Redesigning a minibinder for EspC

The target is EspC, an excreted virulence factor of the type VII (ESX) secretion system: MADLVVDTDTLRELDSSLRLIVNTLDSAGGMSRSTADACGDGDLAGVLIDFADDWEDTREDMLDAVRSISDAVHMISSAFDEVDGKLLEALQKAMG

The starting binder has 94 residues: SLMGVIKYLIAVIKISKEMSPEDVPAAFFGLKLRASLPKKVDSKEEMKKEMKKILMDYAKKKGVSEDKVEKFVDKIVDIISKNPEIFENFLKIN

Predicted starting complex, target first:
């Protein structure tokens, strides 16, 4: 199982994806409106919008949680970069 | 669970370039419905039933027919289920 071995590029992609998810959740009204418009029925669209409006507190809770994870992933990615830099420095001294 | 939500959203983002522009908002709307469901939903059919129940509370207030709600739920689940990786993560939310 390779889940415990994560390369730095994968961590950066995850961080970027989480930031995009945060932006997406922040824009929830627009995405709900797009889905409602796509259904092609104005009365049904109102149903979908009312549901989405009531979901807003859940959206904000998810936003807070995703932001916290995104910050943690960013910190982990930065820590790996610092370690990699120290490993490179140590290798250069040993070879020098 | 939150990890389930994150895994689902990452999977959607990974294939978003290959999805129709309208399918991405639909996948996100489906997340709202799934997160509102009981923690354990064992089948696609049970999921559709529970999602319809949630939306019917709103539809009754506006006089919108159960048939319109059912067709919308079917469409949302069909969009999500087209990609097994998205659907697997979708079922594992909560």

The site on EspC is mostly helical. Its hydrophobic surface includes Ile21, Met31, Leu48, Phe51, Trp55 and Met62, alongside polar Ser32 and Thr35 and acidic Asp41, Asp50 and Asp54. The binder lays its second helix across the middle, with its other three helices contributing on either side.

Every structure and binding effect described here is predicted by computation, not measured. Each round makes replacements in the template, meaning the best design so far, and only an improvement is carried forward.

Problem: What does p.Lys32Gln do in the binder's second helix?

Solution: The modelled interaction gets stronger, and Gln32 enters the template. Like lysine, it hydrogen-bonds to target Ser32 and lies against Phe51 and Trp55. The contacts are unchanged, but a neutral amide may be easier to bury there than a charge.

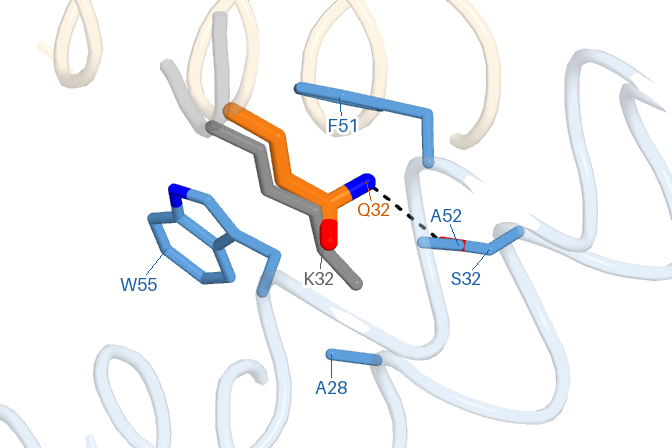
The p.Lys32Gln replacement, with the old side chain gray, the new one orange, and target residues including Ser32, Phe51 and Trp55 blue. Dashes in these pictures mark polar contacts in a single prediction; the text follows the consensus of the predictions, so the two can differ.

Problem: How does p.Gln32Ile + p.Leu55Val + p.Val64His fare?

Solution: It is predicted to bind much more weakly. No reliable pose emerges, so the blame cannot be divided. Isoleucine cannot keep the side-chain hydrogen bond to target Ser32, valine has less reach toward target Leu48 and Phe51, and histidine might crowd target Val47.

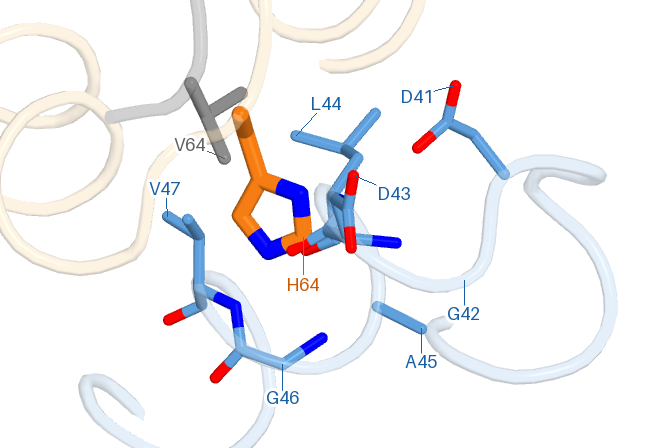
The p.Val64His replacement, laid onto the template's pose near target Asp43, Leu44 and Val47.

Problem: What follows from p.Ile76Trp in the fourth helix?

Solution: A weaker binder is expected. Isoleucine only grazes target Thr35, and the larger tryptophan finds no stable partner. The first helix also loses contact with target Met62 and Val66, suggesting that the bulk shifts the binder.

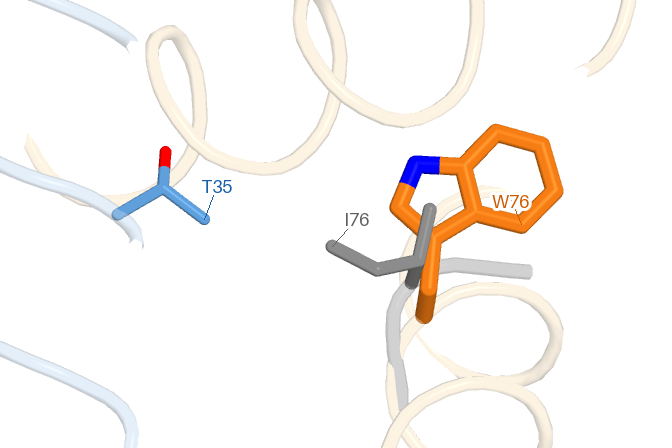
The p.Ile76Trp replacement near target Thr35.

Problem: What about p.Phe29Leu + p.Phe72Leu + p.Ile76Val?

Solution: The modelled interaction gets weaker. Binder residue 29 keeps target Leu48 and Phe51 but loses Ser32, and none of the shortened side chains holds contact with target Thr35. Smaller residues probably fill this region less well.

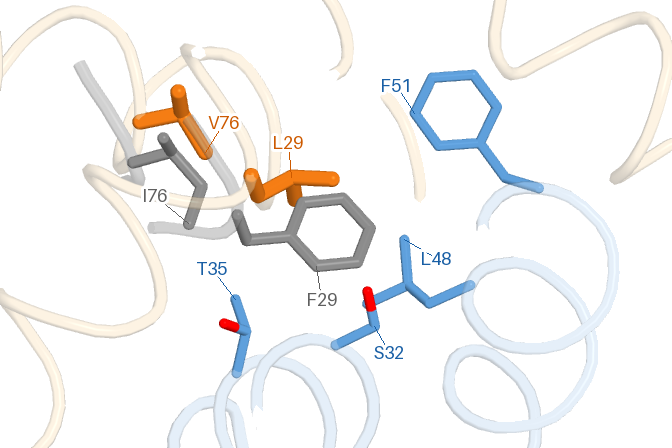
The p.Phe29Leu + p.Ile76Val replacements with target Ser32, Thr35, Leu48 and Phe51.

Problem: How does the second helix take p.Ser36Tyr?

Solution: The replacement is predicted to be very harmful. Serine sits at the fringe of target Phe51 and Trp55, and with tyrosine the binder cannot be placed with confidence. There may be no room for another ring.

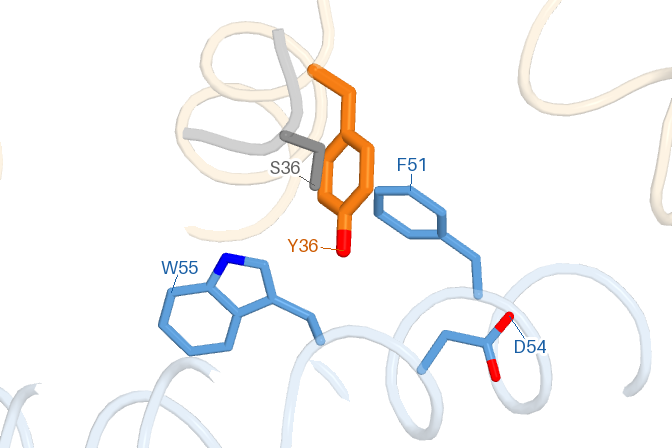
The p.Ser36Tyr replacement with target Phe51, Asp54 and Trp55.

Problem: What does p.Phe72Leu do alone?

Solution: This variant is predicted to bind more weakly. Leucine keeps target Leu48 and reaches Cys39 and Leu44 but gives up Thr35, while the third helix loses contacts with target Val47 and Leu48. Phenylalanine's broad ring seems to span this patch better.

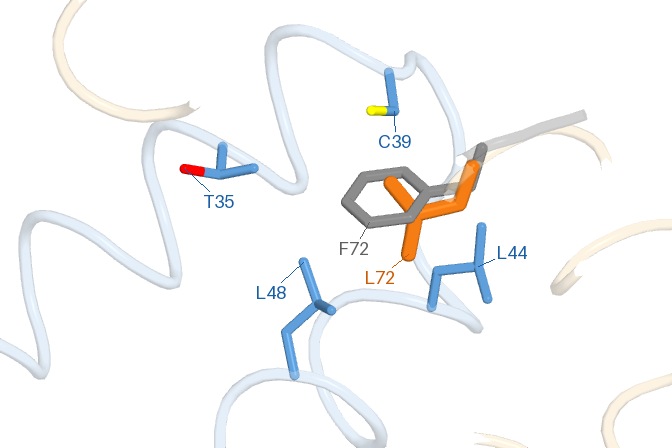
The p.Phe72Leu replacement among target Thr35, Cys39, Leu44 and Leu48.

Problem: What happens with p.Leu31Phe + p.Ala35Thr in the second helix?

Solution: The pair is predicted to be helpful and joins the template. The old residues hardly engage EspC. Now binder Phe31 rests on target Trp55 and Met62, while binder Thr35 hydrogen-bonds to that tryptophan and touches that methionine. Both plausibly help cover these large side chains, though neither is tested alone.

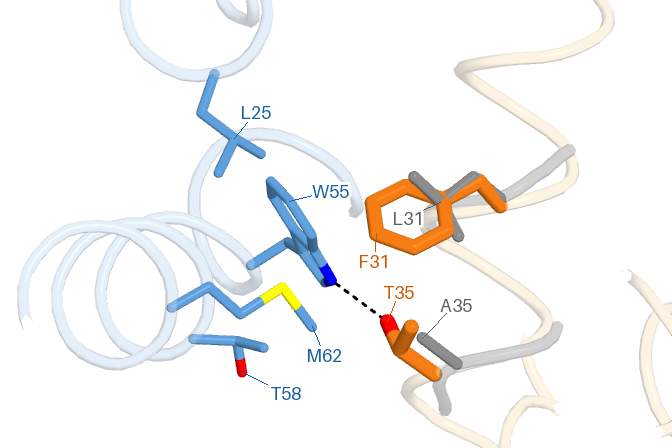
The p.Leu31Phe + p.Ala35Thr replacements with target Leu25, Trp55, Thr58 and Met62.

Problem: What is the effect of p.Phe28Trp, on the same helix?

Solution: Predicted binding weakens. Tryptophan keeps the old ring's partners, including target Thr24 and Met31, and adds a hydrogen bond to target Ser32. However, binder Phe29 loses that serine and binder Pro25 loses that methionine, so the new bond may not repay the disturbance.

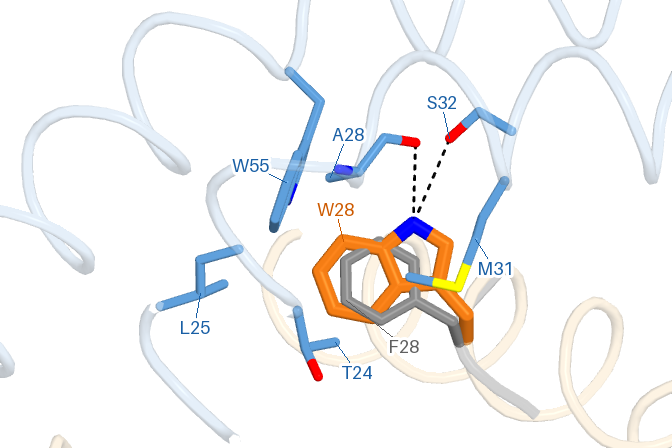
The p.Phe28Trp replacement with target Thr24, Met31, Ser32 and Trp55.

Problem: How does p.Val5Ile + p.Ala26Phe compare with the template?

Solution: It is expected to be a weaker binder. Where alanine just brushes target Thr35, phenylalanine covers Thr35, Ala38 and Cys39. Meanwhile binder residue 5 moves from target Met62 to Ala65, and binder Ile10 loses target Ser17 and Ile21. This rearrangement of the first helix may outweigh the gain.

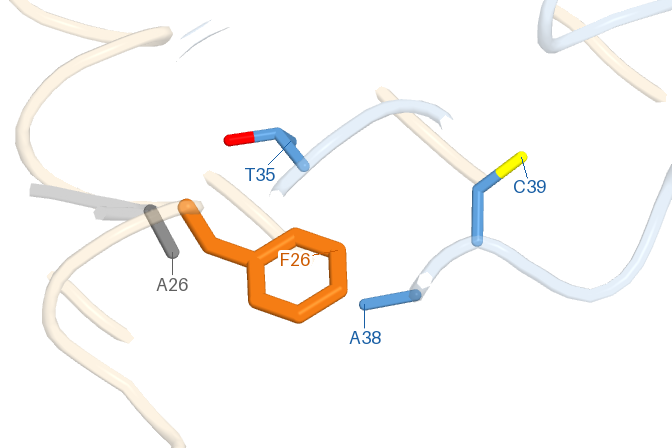
The p.Ala26Phe replacement beside target Thr35, Ala38 and Cys39.

Problem: What comes of p.Val5Ile + p.Pro25Asp + p.Ser81Ala?

Solution: The set is predicted to be harmless but no real help, so the template stands. Binder Asp25 trades proline's contact with target Met31 for a hydrogen bond to Ser34, keeping the backbone bond to target Thr35. Binder Ile5 stays on target Met62 this time, and binder residue 81 remains off the interface.

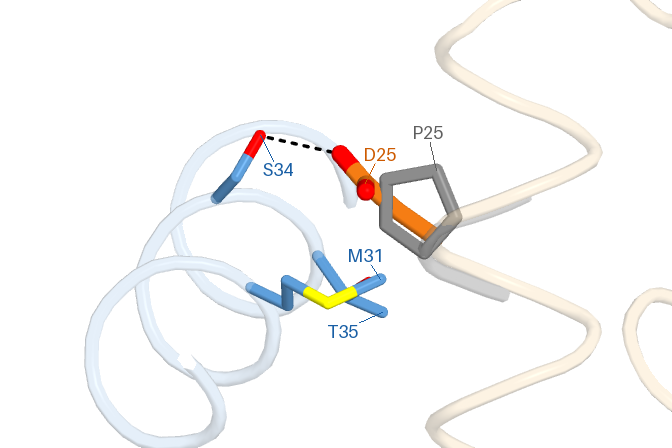
The p.Pro25Asp replacement with target Met31, Ser34 and Thr35.

Problem: How does the third helix respond to p.Leu55Pro + p.Ala59Phe?

Solution: The modelled interaction gets far weaker, with no dependable bound arrangement. The original residues fit against target Val47, Leu48 and Phe51. Proline probably disrupts the helix, and phenylalanine may overfill alanine's space.

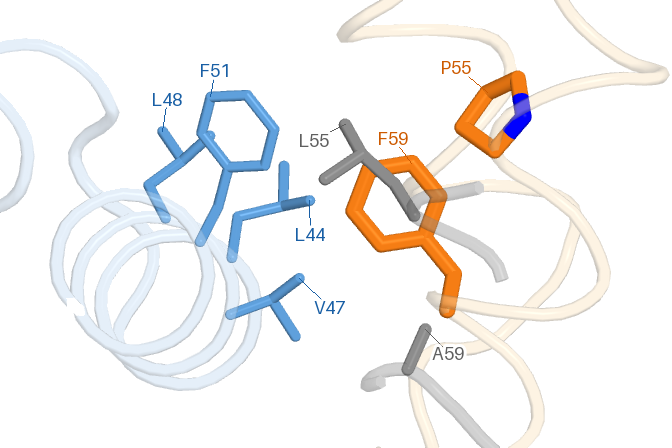
The p.Leu55Pro + p.Ala59Phe replacements with target Leu44, Val47, Leu48 and Phe51.

Problem: What does p.Pro25Asp + p.Ala26Phe + p.Lys75Arg do?

Solution: The design is predicted to bind more tightly and becomes the template. Binder Phe26 lies on target Thr35 and Ala38, binder Asp25 preserves proline's contacts, and binder Arg75 skims target Ala38. The binder's Glu22 and Phe72 also pick up target Ala38 and Cys39, respectively. Fuller coverage of these small residues may explain the joint gain.

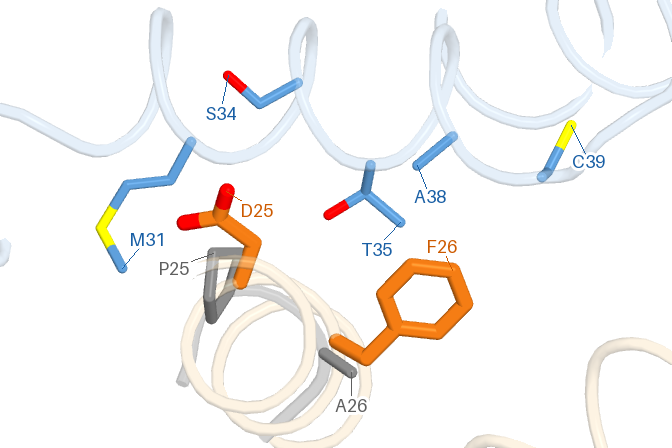
The p.Pro25Asp + p.Ala26Phe replacements with target Met31, Thr35, Ala38 and Cys39.

Problem: What happens when p.Asp25Pro restores the starting residue?

Solution: A much weaker binder is expected. Proline still meets target Met31 and Thr35, but binder Leu2, Val5 and Glu22 lose target Ala65, Met62 and Ala38, respectively. Local contacts do not explain so large a drop. Since aspartate brings no net gain in its earlier combination with p.Val5Ile + p.Ser81Ala, its value may depend on context.

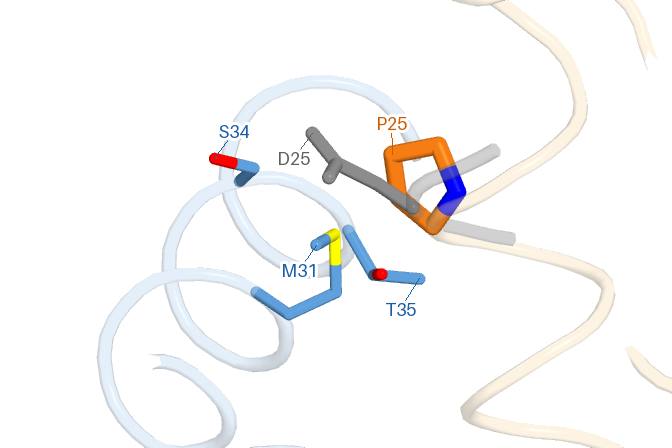
The p.Asp25Pro replacement with target Met31, Ser34 and Thr35.

Problem: What does p.Glu18Thr do in the first helix?

Solution: Predicted binding is about the same, and the template keeps glutamate. Neither side chain has a lasting contact with EspC.

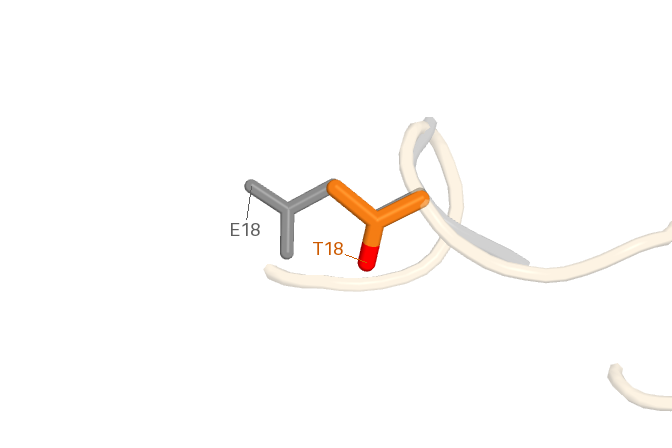
The p.Glu18Thr replacement, with no target residue close enough to draw.

Problem: How does p.Asp25Ile + p.Leu33Pro fare?

Solution: The pair is predicted to be very harmful, and no convincing complex forms in the model. In the template, these binder positions touch target Met31 and Phe51, respectively. Proline may break the central helix, although losing aspartate could also be costly.

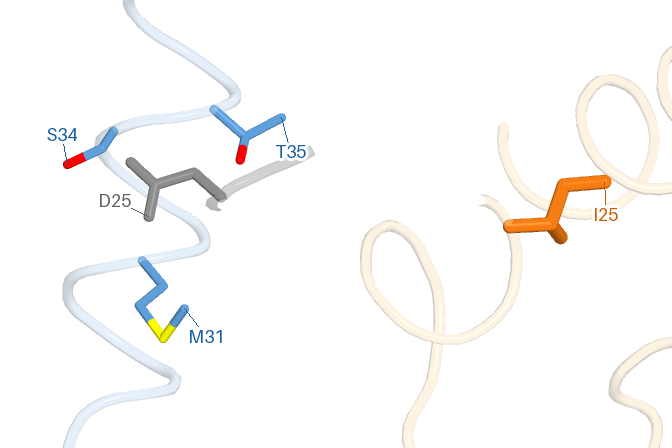
The p.Asp25Ile replacement, laid onto the template's pose near target Met31, Ser34 and Thr35.

Problem: What results from p.Phe26Asn + p.Gln32Val?

Solution: The modelled interaction gets much weaker. Asparagine loses target Ala38 and scarcely reaches Thr35. Valine stays against target Phe51 and Trp55, but the hydrogen bonds from this position to target Ser32 and Trp55 disappear. Either replacement could be responsible.

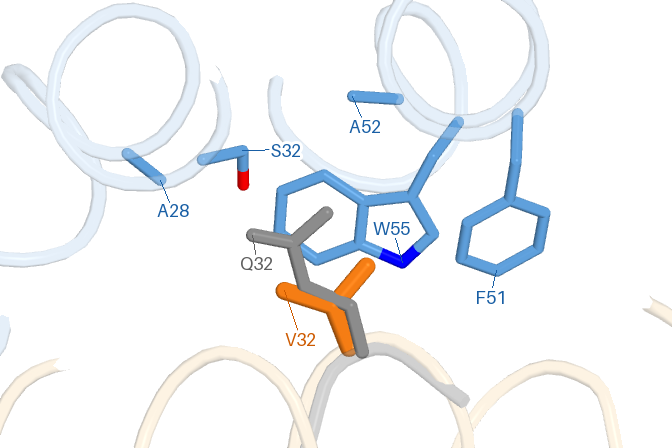
The p.Gln32Val replacement with target Ser32, Phe51 and Trp55.

Problem: What about p.Ile10Leu + p.Asp67Glu?

Solution: These conservative replacements are predicted to be roughly neutral and are not kept. Leucine covers target Ser17 and Ile21 just as isoleucine does, and binder residue 67 has no regular partner on EspC in either form.

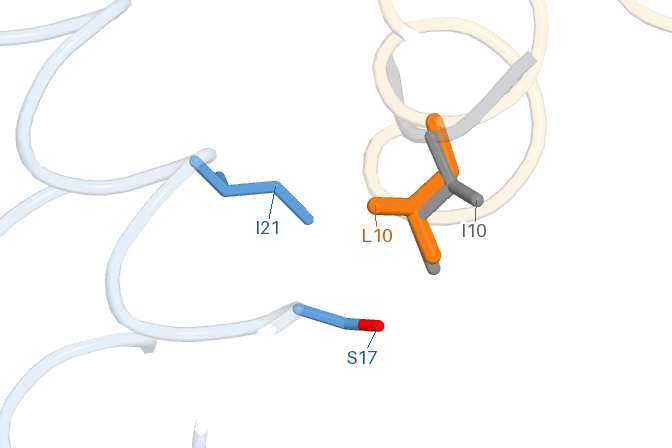
The p.Ile10Leu replacement beside target Ser17 and Ile21.

Problem: What is the effect of p.Val24Ser + p.Phe26Ile + p.Phe72Ile?

Solution: The variant is predicted to bind more weakly. Binder residue 24 loses its faint touch on target Met31, residue 26 lets go of target Ala38, and residue 72 of target Thr35. This fits a preference for rings here, without isolating any one replacement.

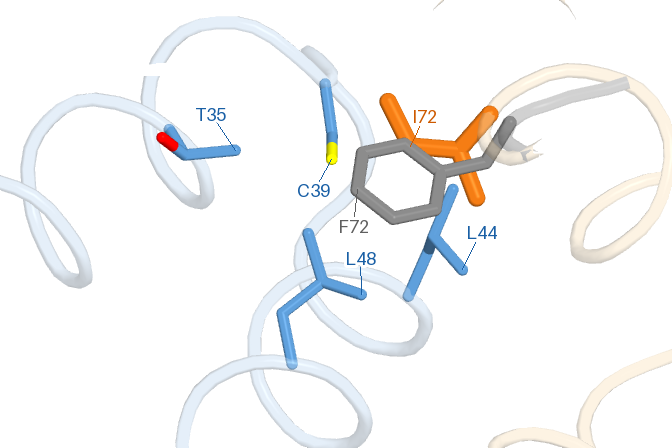
The p.Phe72Ile replacement among target Thr35, Cys39, Leu44 and Leu48.

Problem: How does the first helix take p.Val12Phe?

Solution: A stronger binder is expected, and Phe12 joins the template. The contacts do not explain why: neither residue steadily touches EspC, and binder Ile10 and Phe28 lose target Ile21 and Leu25, respectively. Better packing within the binder is one possibility.

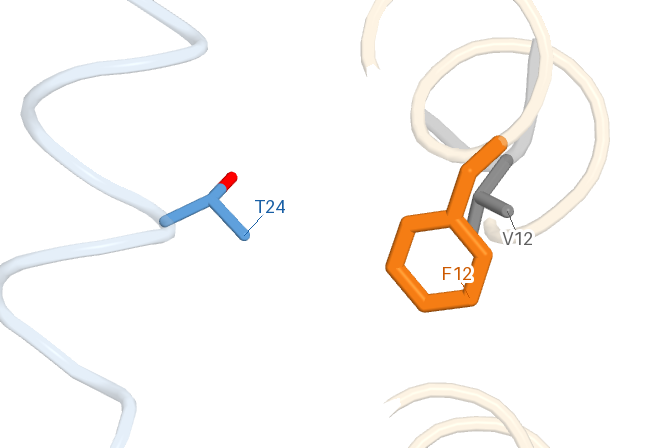
The p.Val12Phe replacement near target Thr24.

The best design overall carries p.Val12Phe + p.Pro25Asp + p.Ala26Phe + p.Leu31Phe + p.Lys32Gln + p.Ala35Thr + p.Lys75Arg. It has a confidently modelled interface and is predicted to bind far more tightly than the starting binder.

Its sequence is: SLMGVIKYLIAFIKISKEMSPEDVDFAFFGFQLRTSLPKKVDSKEEMKKEMKKILMDYAKKKGVSEDKVEKFVDRIVDIISKNPEIFENFLKIN

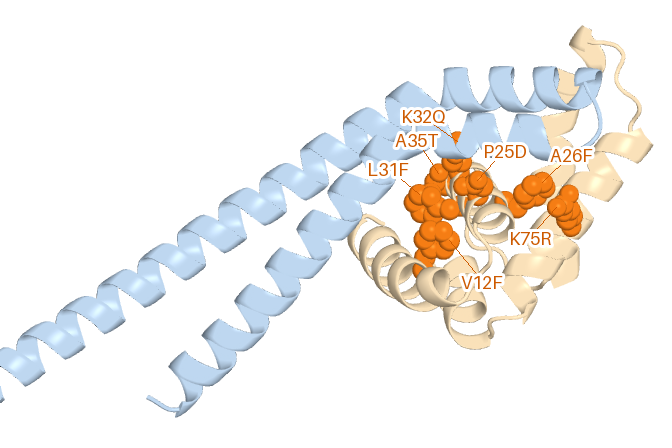
The whole final complex, with EspC pale blue, the binder pale orange, and side chains that differ from the start as orange spheres.

Against EspC, the predictions favor an aromatic second helix with a few well-placed polar groups. Phenylalanines at binder positions 26, 28, 29 and 31 cover a surface that includes target Met31, Ala38, Phe51, Trp55 and Met62. Among them, neutral Gln32 hydrogen-bonds to target Ser32, and binder Thr35 to target Trp55. Binder position 25 strongly favors aspartate over proline once Phe26 and Arg75 are present.

Around that core, binder Phe72 bridges target Thr35 and Leu48, and Phe12 is favored without a steady contact of its own. The best model also retains aliphatic first-helix residues against target Ile21 and Met62, binder Leu55 and Tyr58 against target Phe51, and salt bridges from binder Lys62 and Lys68 to target Asp50 and Asp41, though those lysines are never varied.

The predictions argue against tyrosine at binder position 36, tryptophan at 28 or 76, and a smaller aliphatic residue at 72. Prolines within the second or third helix and nonpolar residues at binder position 32 also look risky, although that evidence comes only from combined replacements.